Student: A tyrosine sits on a target loop, just before the strand that pairs with this minibinder. The target is FMN-dependent NADH-azoreductase from Cupriavidus oxalaticus: MREDVLNAKYAVLAKREHTPAQAIAWETVQRETARLFGYDVFVISTPMWNWGLPYRLKHYIDVITQPGLTFKWTPERGYEGLVLGRRAVVAYASSFDYGDGSPLARFDHQKGYLEDWLRMIGIDDIRTIAFGPTHPDAPAMPAARAQALKQAEALARTL

The starting binder is: MKKLYAILVKDDEEELSKEEKAEVKFQIKIIKAIEKGGELSGQLVLYYSSKNGDSKIEIKKLD

Co-folded model of the target and the binder:
């Protein structure tokens, strides 16, 4: 999280005025978080990079994951997500098969993080599509793509 | 009509091979299948990472 975003957050929590740089950073935060509330279904299609999230996806998460905007905390109820009544589909586009039963499954540090984050902000209906290998020379690629499209069509009927 | 917000994360387009570009096109095909099958009206937001650490955000309406 960039220093201006962090300091803008602390100014809001402390009920202080923003500097001009903090105001610009906070406007970006407010715009990106408000965008979520205008939609009913979210789809995140992401590759796996270095066994985790690409850093720009993590940056987006850091920008929009804000107290009072996408989650809240009270002494009575603890943490509660605010992005309610929405559904998510996550499409995992990796060059290799990291699914259960794969010798690479243990390297997947992306799925648990991303899905736990969605739940933390209030999205409990999470559907997933995994379509690896996506490398065009992989012998299993045509079958993996066909299966992913069937899964996408099937899950879409209940969104 | 329910509204779809789609986030597609990919590497920088200027550095993608033909194979990587085909993978991105397939990711978009999946998103469009979800949009059509769910009778959704969608917006696509692209996030990428480049080799020099820069990123781009491109906002497109799904056709």
């Amino acid at each position: 999280m960039r220093e201006d975003v962090l300091n803008a957050k602390y100014a809001v929590l402390a009920k202080r005025e923003h500097t001009p740089a903090q105001a610009i950073a906070w406007e970006t935060v407010q715009r990106e978080t408000a965008r979520l509330f205008g939609y009913d279904v979210f789809v995140i299609s992401t590759p796996m990079w270095n066994w985790g999230l690409p850093y720009r996806l993590k940056h987006y998460i850091d920008v929009i994951t804000q107290p009072g905007l996408t989650f809240k905390w009270t002494p009575e109820r603890g943490y509660e997500g605010l992005v309610l009544g929405r559904r998510a589909v996550v499409a995992y586009a990796s060059s290799f098969d990291y699914g259960d039963g794969s010798p690479l499954a243990r390297f997947d540090h992306q799925k648990g993080y991303l899905e736990d984050w969605l739940r933390m902000i209030g999205i409990d209906d999470i559907r997933t599509i995994a379509f690896g290998p996506t490398h065009p020379d992989a012998p299993a690629m045509p079958a993996a793509r066909a299966q992913a499209l069937k899964q996408a069509e099937a899950l879409a009927r209940t969104l | 009509m329910k509204k779809l917000y789609a986030i597609l994360v990919k590497d920088d387009e200027e550095e993608l091979s033909k194979e990587e570009k085909a993978e991105v096109k397939f990711q978009i095909k999946i998103i469009k299948a979800i949009e059509k099958g769910g009778e959704l009206s969608g917006q696509l937001v692209l996030y990428y990472s480049s080799k020099n650490g820069d990123s781009k955000i491109e906002i497109k309406k799904l056709d």

Tutor: That tyrosine is the target's Y39. All structures and binding outcomes here are computational estimates, not measurements. Each variant is compared with the baseline, the best design so far.

Student: What about binder substitutions K3Y+A6G+K29Y+S55N? K3 touches target Y39, A6 grazes V43, K29 meets L149 and S55 meets R56.

Tutor: Predicted binding is far weaker, with no reliable pose. Glycine may loosen the pairing strand, but no substitution is isolated.

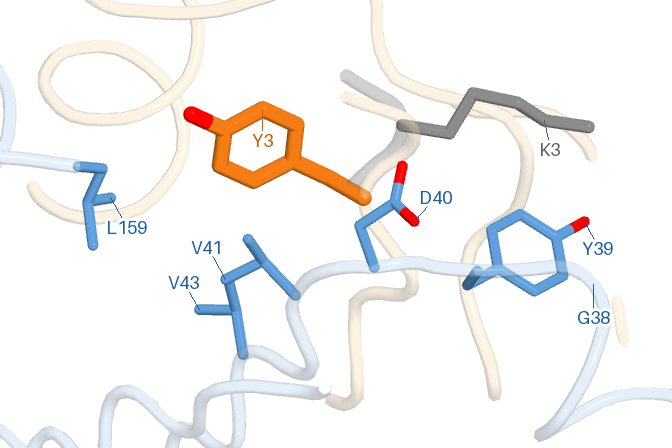
K3Y near target Y39, D40 and V41, with the old side chain gray, the new one orange and target residues blue. Each close-up shows one of several predicted models, with close polar atoms joined by dashes; the text follows the consensus of the predictions, so the two can differ.

Student: And L8F? This first-strand leucine only brushes target S45.

Tutor: It is predicted to impair binding. The ring rests against S45, but neighboring binder V9 loses its backbone hydrogen bond there and its packing with target T46 and P47. The bulk probably disturbs strand pairing.

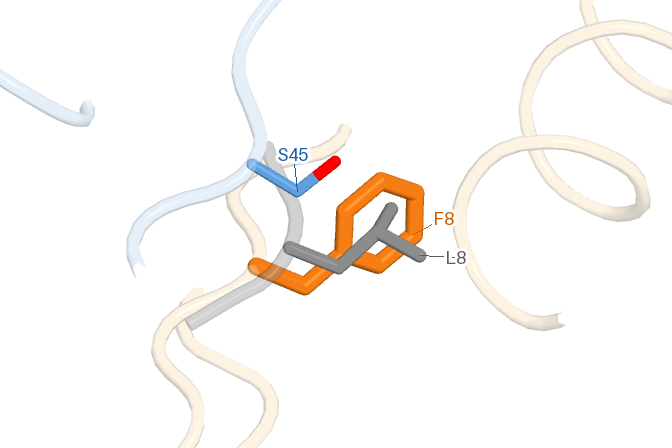
L8F beside target S45.

Student: S55T, where the third strand touches target R56?

Tutor: It is predicted to be harmless. Threonine adds a hydrogen bond to R56 while binder E23 loses one to target T134, perhaps an even trade.

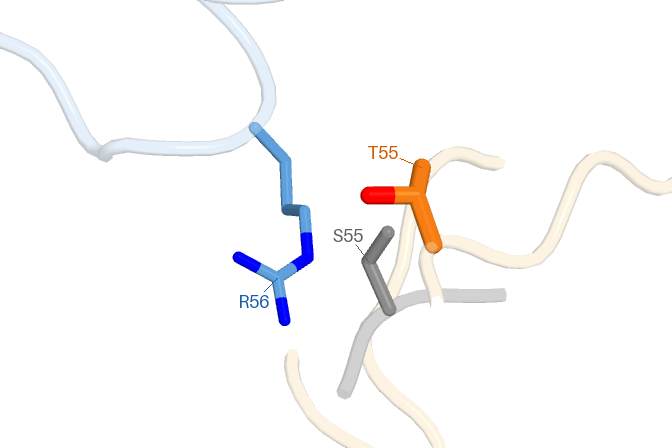
S55T beside target R56.

Student: L4Y? The leucine lies against target V41 and V43.

Tutor: Predicted binding is about unchanged. Tyrosine retains only V41, so the side-chain contact with V43 seems dispensable.

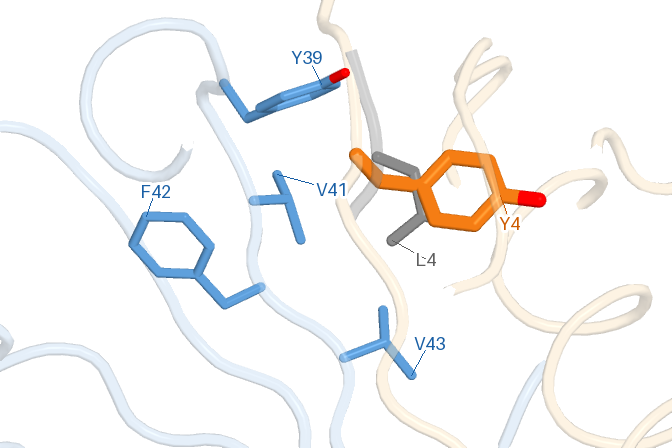
L4Y near target V41 and V43.

Student: K3W+L4R+Y47A+Y48E? K3 and L4 line the target's Y39–V43 stretch; on the second strand, Y47 touches target Y60 and Y48 skims R56.

Tutor: This is expected to reduce affinity greatly. W3 keeps the backbone bonds, R4 retains only V41, and A47 and E48 make no lasting contact. Removing two aromatics and placing a charge beside valine could both contribute.

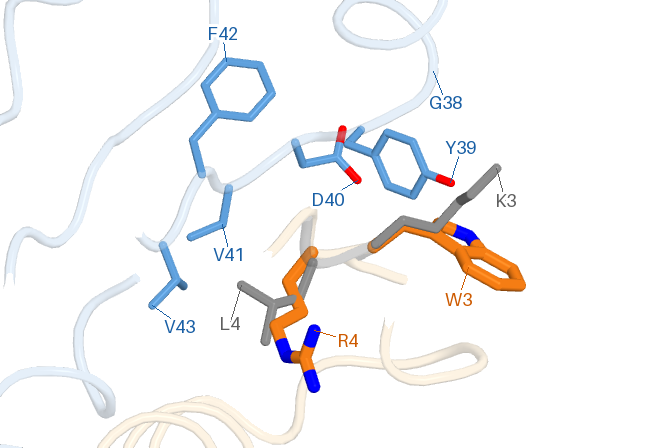
K3W+L4R near target Y39, V41 and V43.

Student: K2Y+A6V+E23N+S49Q? K2 touches target D40 and L159, A6 grazes V43, helical E23 hydrogen-bonds to T134, and S49 meets W49.

Tutor: Predicted binding is weaker. Y2 loses the hydrogen bond to L159, N23 bonds to target R145 instead of T134, and Q49 leaves W49. The cost cannot be assigned to one change.

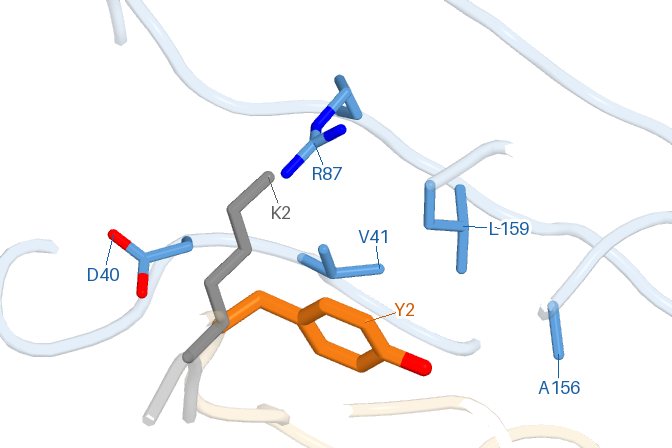
K2Y near target D40, V41 and L159.

Student: L4M+V9K+S50V+D54Y? L4 touches the target valines; V9 contacts target T46, P47, P54 and L57; S50 and D54 skim target Y55 and R56.

Tutor: The set is predicted to be very harmful, and no dependable pose emerges. Lysine in V9's largely nonpolar pocket is one suspect.

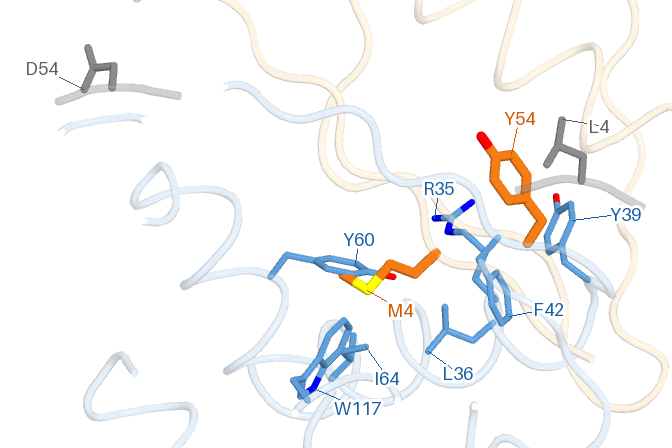
L4M+D54Y laid onto the earlier design's pose, with target residues including Y39, F42 and Y60.

Student: K10F, at a loop position without stable target contact?

Tutor: No real change in affinity is expected. Phenylalanine only brushes target W49, probably burying too little surface to matter.

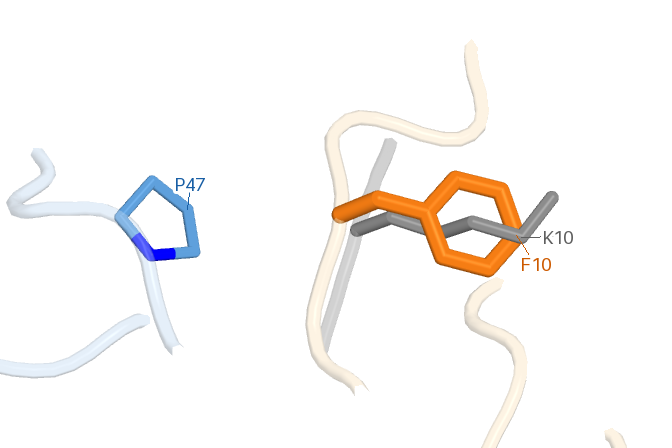
K10F near target P47.

Student: L4M+Y5D+L8I+L40E? Y5 lies among target R35, L36, Y39 and F42; L4 and L40 touch V41; L8 grazes S45.

Tutor: This is predicted to weaken binding sharply, leaving no trustworthy pose. Two acids facing greasy surfaces may be responsible, though neither is tested alone.

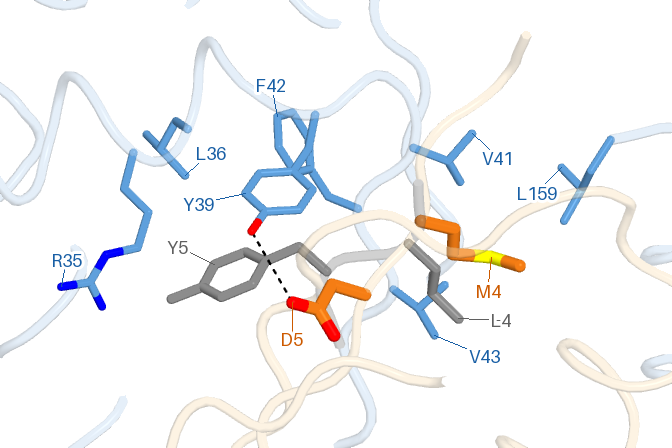
Y5D+L4M near target L36, Y39, V41 and F42.

Student: F26L? This helix residue covers target F131, R145, A148 and L149.

Tutor: Predicted binding stays level. Leucine keeps F131 and R145, so a smaller hydrophobic side chain apparently suffices.

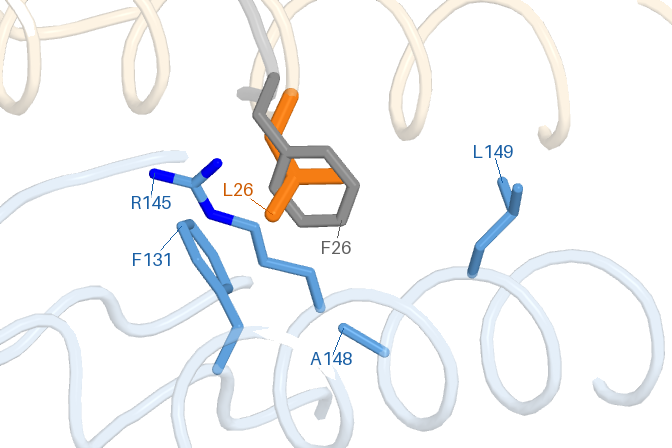
F26L near target F131, R145, A148 and L149.

Student: K3F+I34F+Q43N+Y47V? K3 and Q43 touch target Y39, helical I34 sits against V43, V89 and A152, and Y47 meets Y60.

Tutor: A large drop in affinity is predicted, without a credible pose. Phenylalanine might overfill I34's space, but the other changes confound that reading.

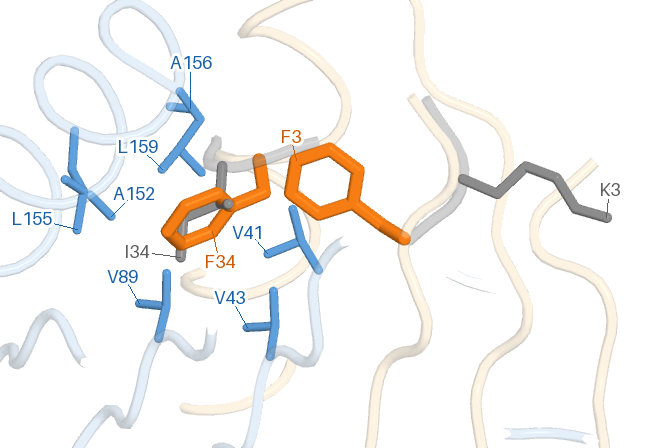
I34F+K3F near target V41, V43, V89 and A152.

Student: Y47L alone, replacing the ring against target Y60?

Tutor: It is predicted to improve binding and becomes the baseline. Leucine reaches target R56 and L57 as well as Y60. Binder Y5 now hydrogen-bonds to Y60, and binder I57 touches R56. The smaller, branched side chain probably lets the surfaces fit more closely.

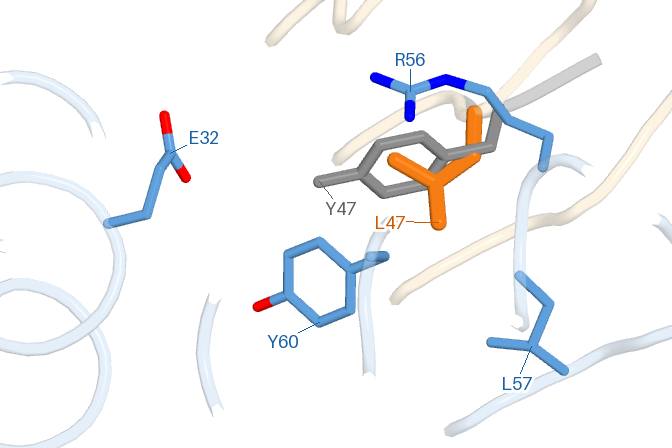
Y47L near target R56, L57 and Y60.

Student: Y5Q? Besides that Y60 bond, the tyrosine touches target R35, L36, Y39 and F42.

Tutor: It is predicted to be harmful. Glutamine preserves the backbone pairing and contact with Y39 and F42, but loses R35, L36 and Y60. In this setting, the ring's wider coverage seems useful.

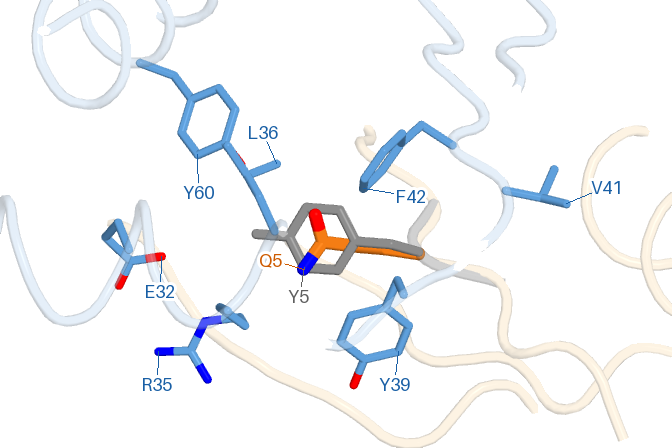
Y5Q near target R35, L36, Y39, F42 and Y60.

Student: A6P+L8F+V9M+F26T? The first three run along target V43 to P47, and F26 covers F131.

Tutor: Predicted binding is much weaker, and the pose is unresolved. Proline lacks a backbone hydrogen-bond donor and may distort the strand; L8F is also predicted to impair binding alone.

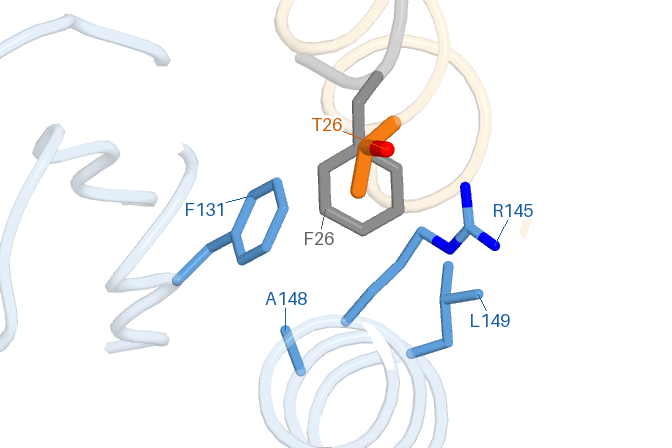
F26T near target F131, R145, A148 and L149.

Student: E19R, where the helix touches target P136?

Tutor: It is expected to reduce affinity. Arginine still touches P136, so the contacts do not explain the loss.

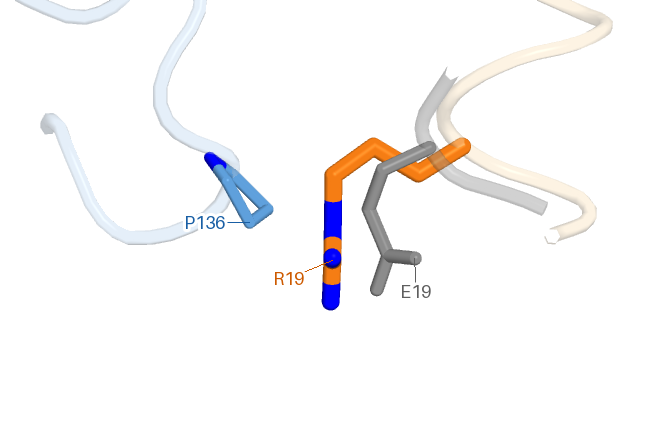
E19R beside target P136.

Student: V9A+K10F+Q27R+S55D? V9 fills the pocket by target P47, K10 skims W49, helical Q27 hydrogen-bonds to S45, and S55 touches R56.

Tutor: Together they are predicted to be harmless, so the baseline stays. A9 loses its packing but keeps the backbone bond. R27 retains S45 and adds target T46 and F131, while D55 adds target Y55 and H59. Those gains may offset the emptier pocket.

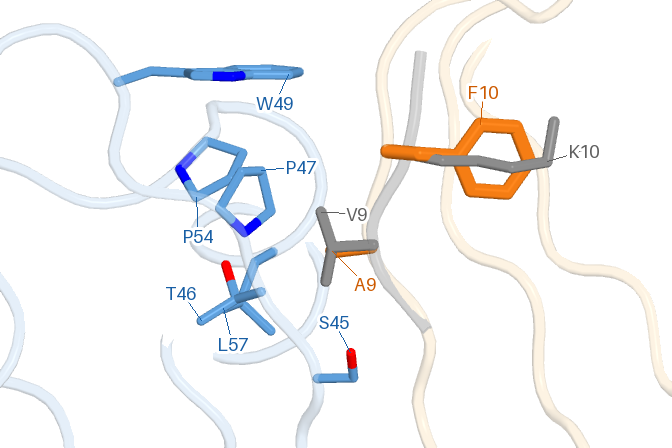
V9A+K10F near target S45, P47, W49 and L57.

Student: K10F+Q27R+G37N+L47Y? K10 and Q27 start as before, G37 grazes target A156 and R157, and L47 touches R56, L57 and Y60.

Tutor: Predicted binding is similar, and nothing carries forward. Y47 loses L57, while R27 gains target F131 and N37 reaches target E153. These additions may compensate for undoing the leucine.

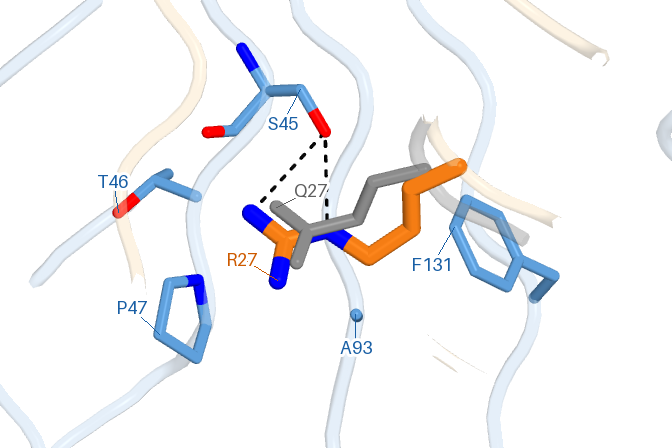
Q27R near target S45 and F131.

Student: Y5Q+Q43E+S55D+I57K? Y5 spans target R35, L36, Y39, F42 and Y60; Q43 touches Y39; S55 and I57 touch R56.

Tutor: The combination is predicted to strengthen binding and becomes the baseline. E43 forms a salt bridge with target R35 and hydrogen-bonds to Y39. K57 bridges to target E32, despite lying near the positive R35, and D55 contacts R56 and H59. Q5 again covers less than tyrosine. Complementary charges plausibly outweigh that loss, but no single substitution can take the credit.

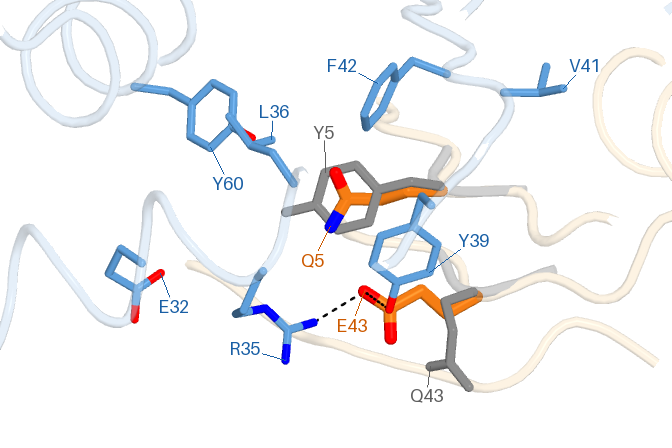
Y5Q+Q43E near target E32, R35, Y39 and F42.

Student: Which design is best overall?

Tutor: The one carrying Y5Q+Q43E+Y47L+S55D+I57K, with a confidently modelled interface and predicted binding far stronger than at the start: MKKLQAILVKDDEEELSKEEKAEVKFQIKIIKAIEKGGELSGELVLLYSSKNGDDKKEIKKLD

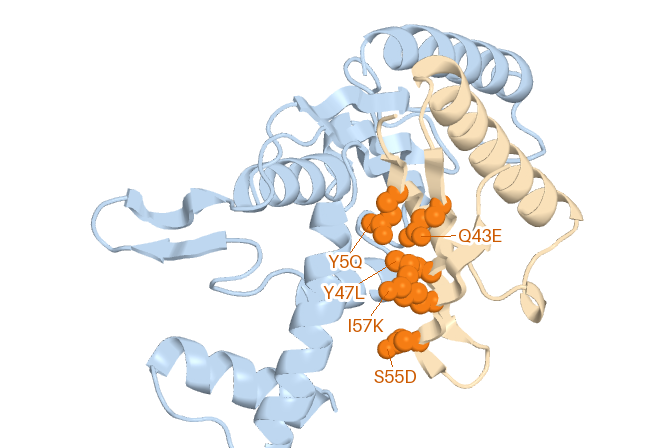
The final complex, with the target pale blue, the binder pale orange and side chains that differ from the start as orange spheres.

Student: What does this target want from a binder?

Tutor: The predictions favor an undistorted strand, binder positions 3 to 9, whose backbone pairs with target D40, V41, V43 and S45. Around it they retain nonpolar side chains: I7 against target I44 and Y60, V9 by P47, and phenylalanine or leucine at 26, I30 and I34 along the helix. Binder position 27 keeps a hydrogen-bond donor for target S45.

They favor leucine at binder 47, against target R56 and Y60. As a group, they favor an acid at 43 facing target R35, another at 55 near R56, and lysine at 57 facing E32. Glutamine at 5 fares well only with those partners.

They disfavor phenylalanine at binder 8 and arginine at 19. Less certainly, because the evidence comes from combinations, they argue against glycine or proline in the pairing strand, charges against nonpolar patches, and extra bulk at 34.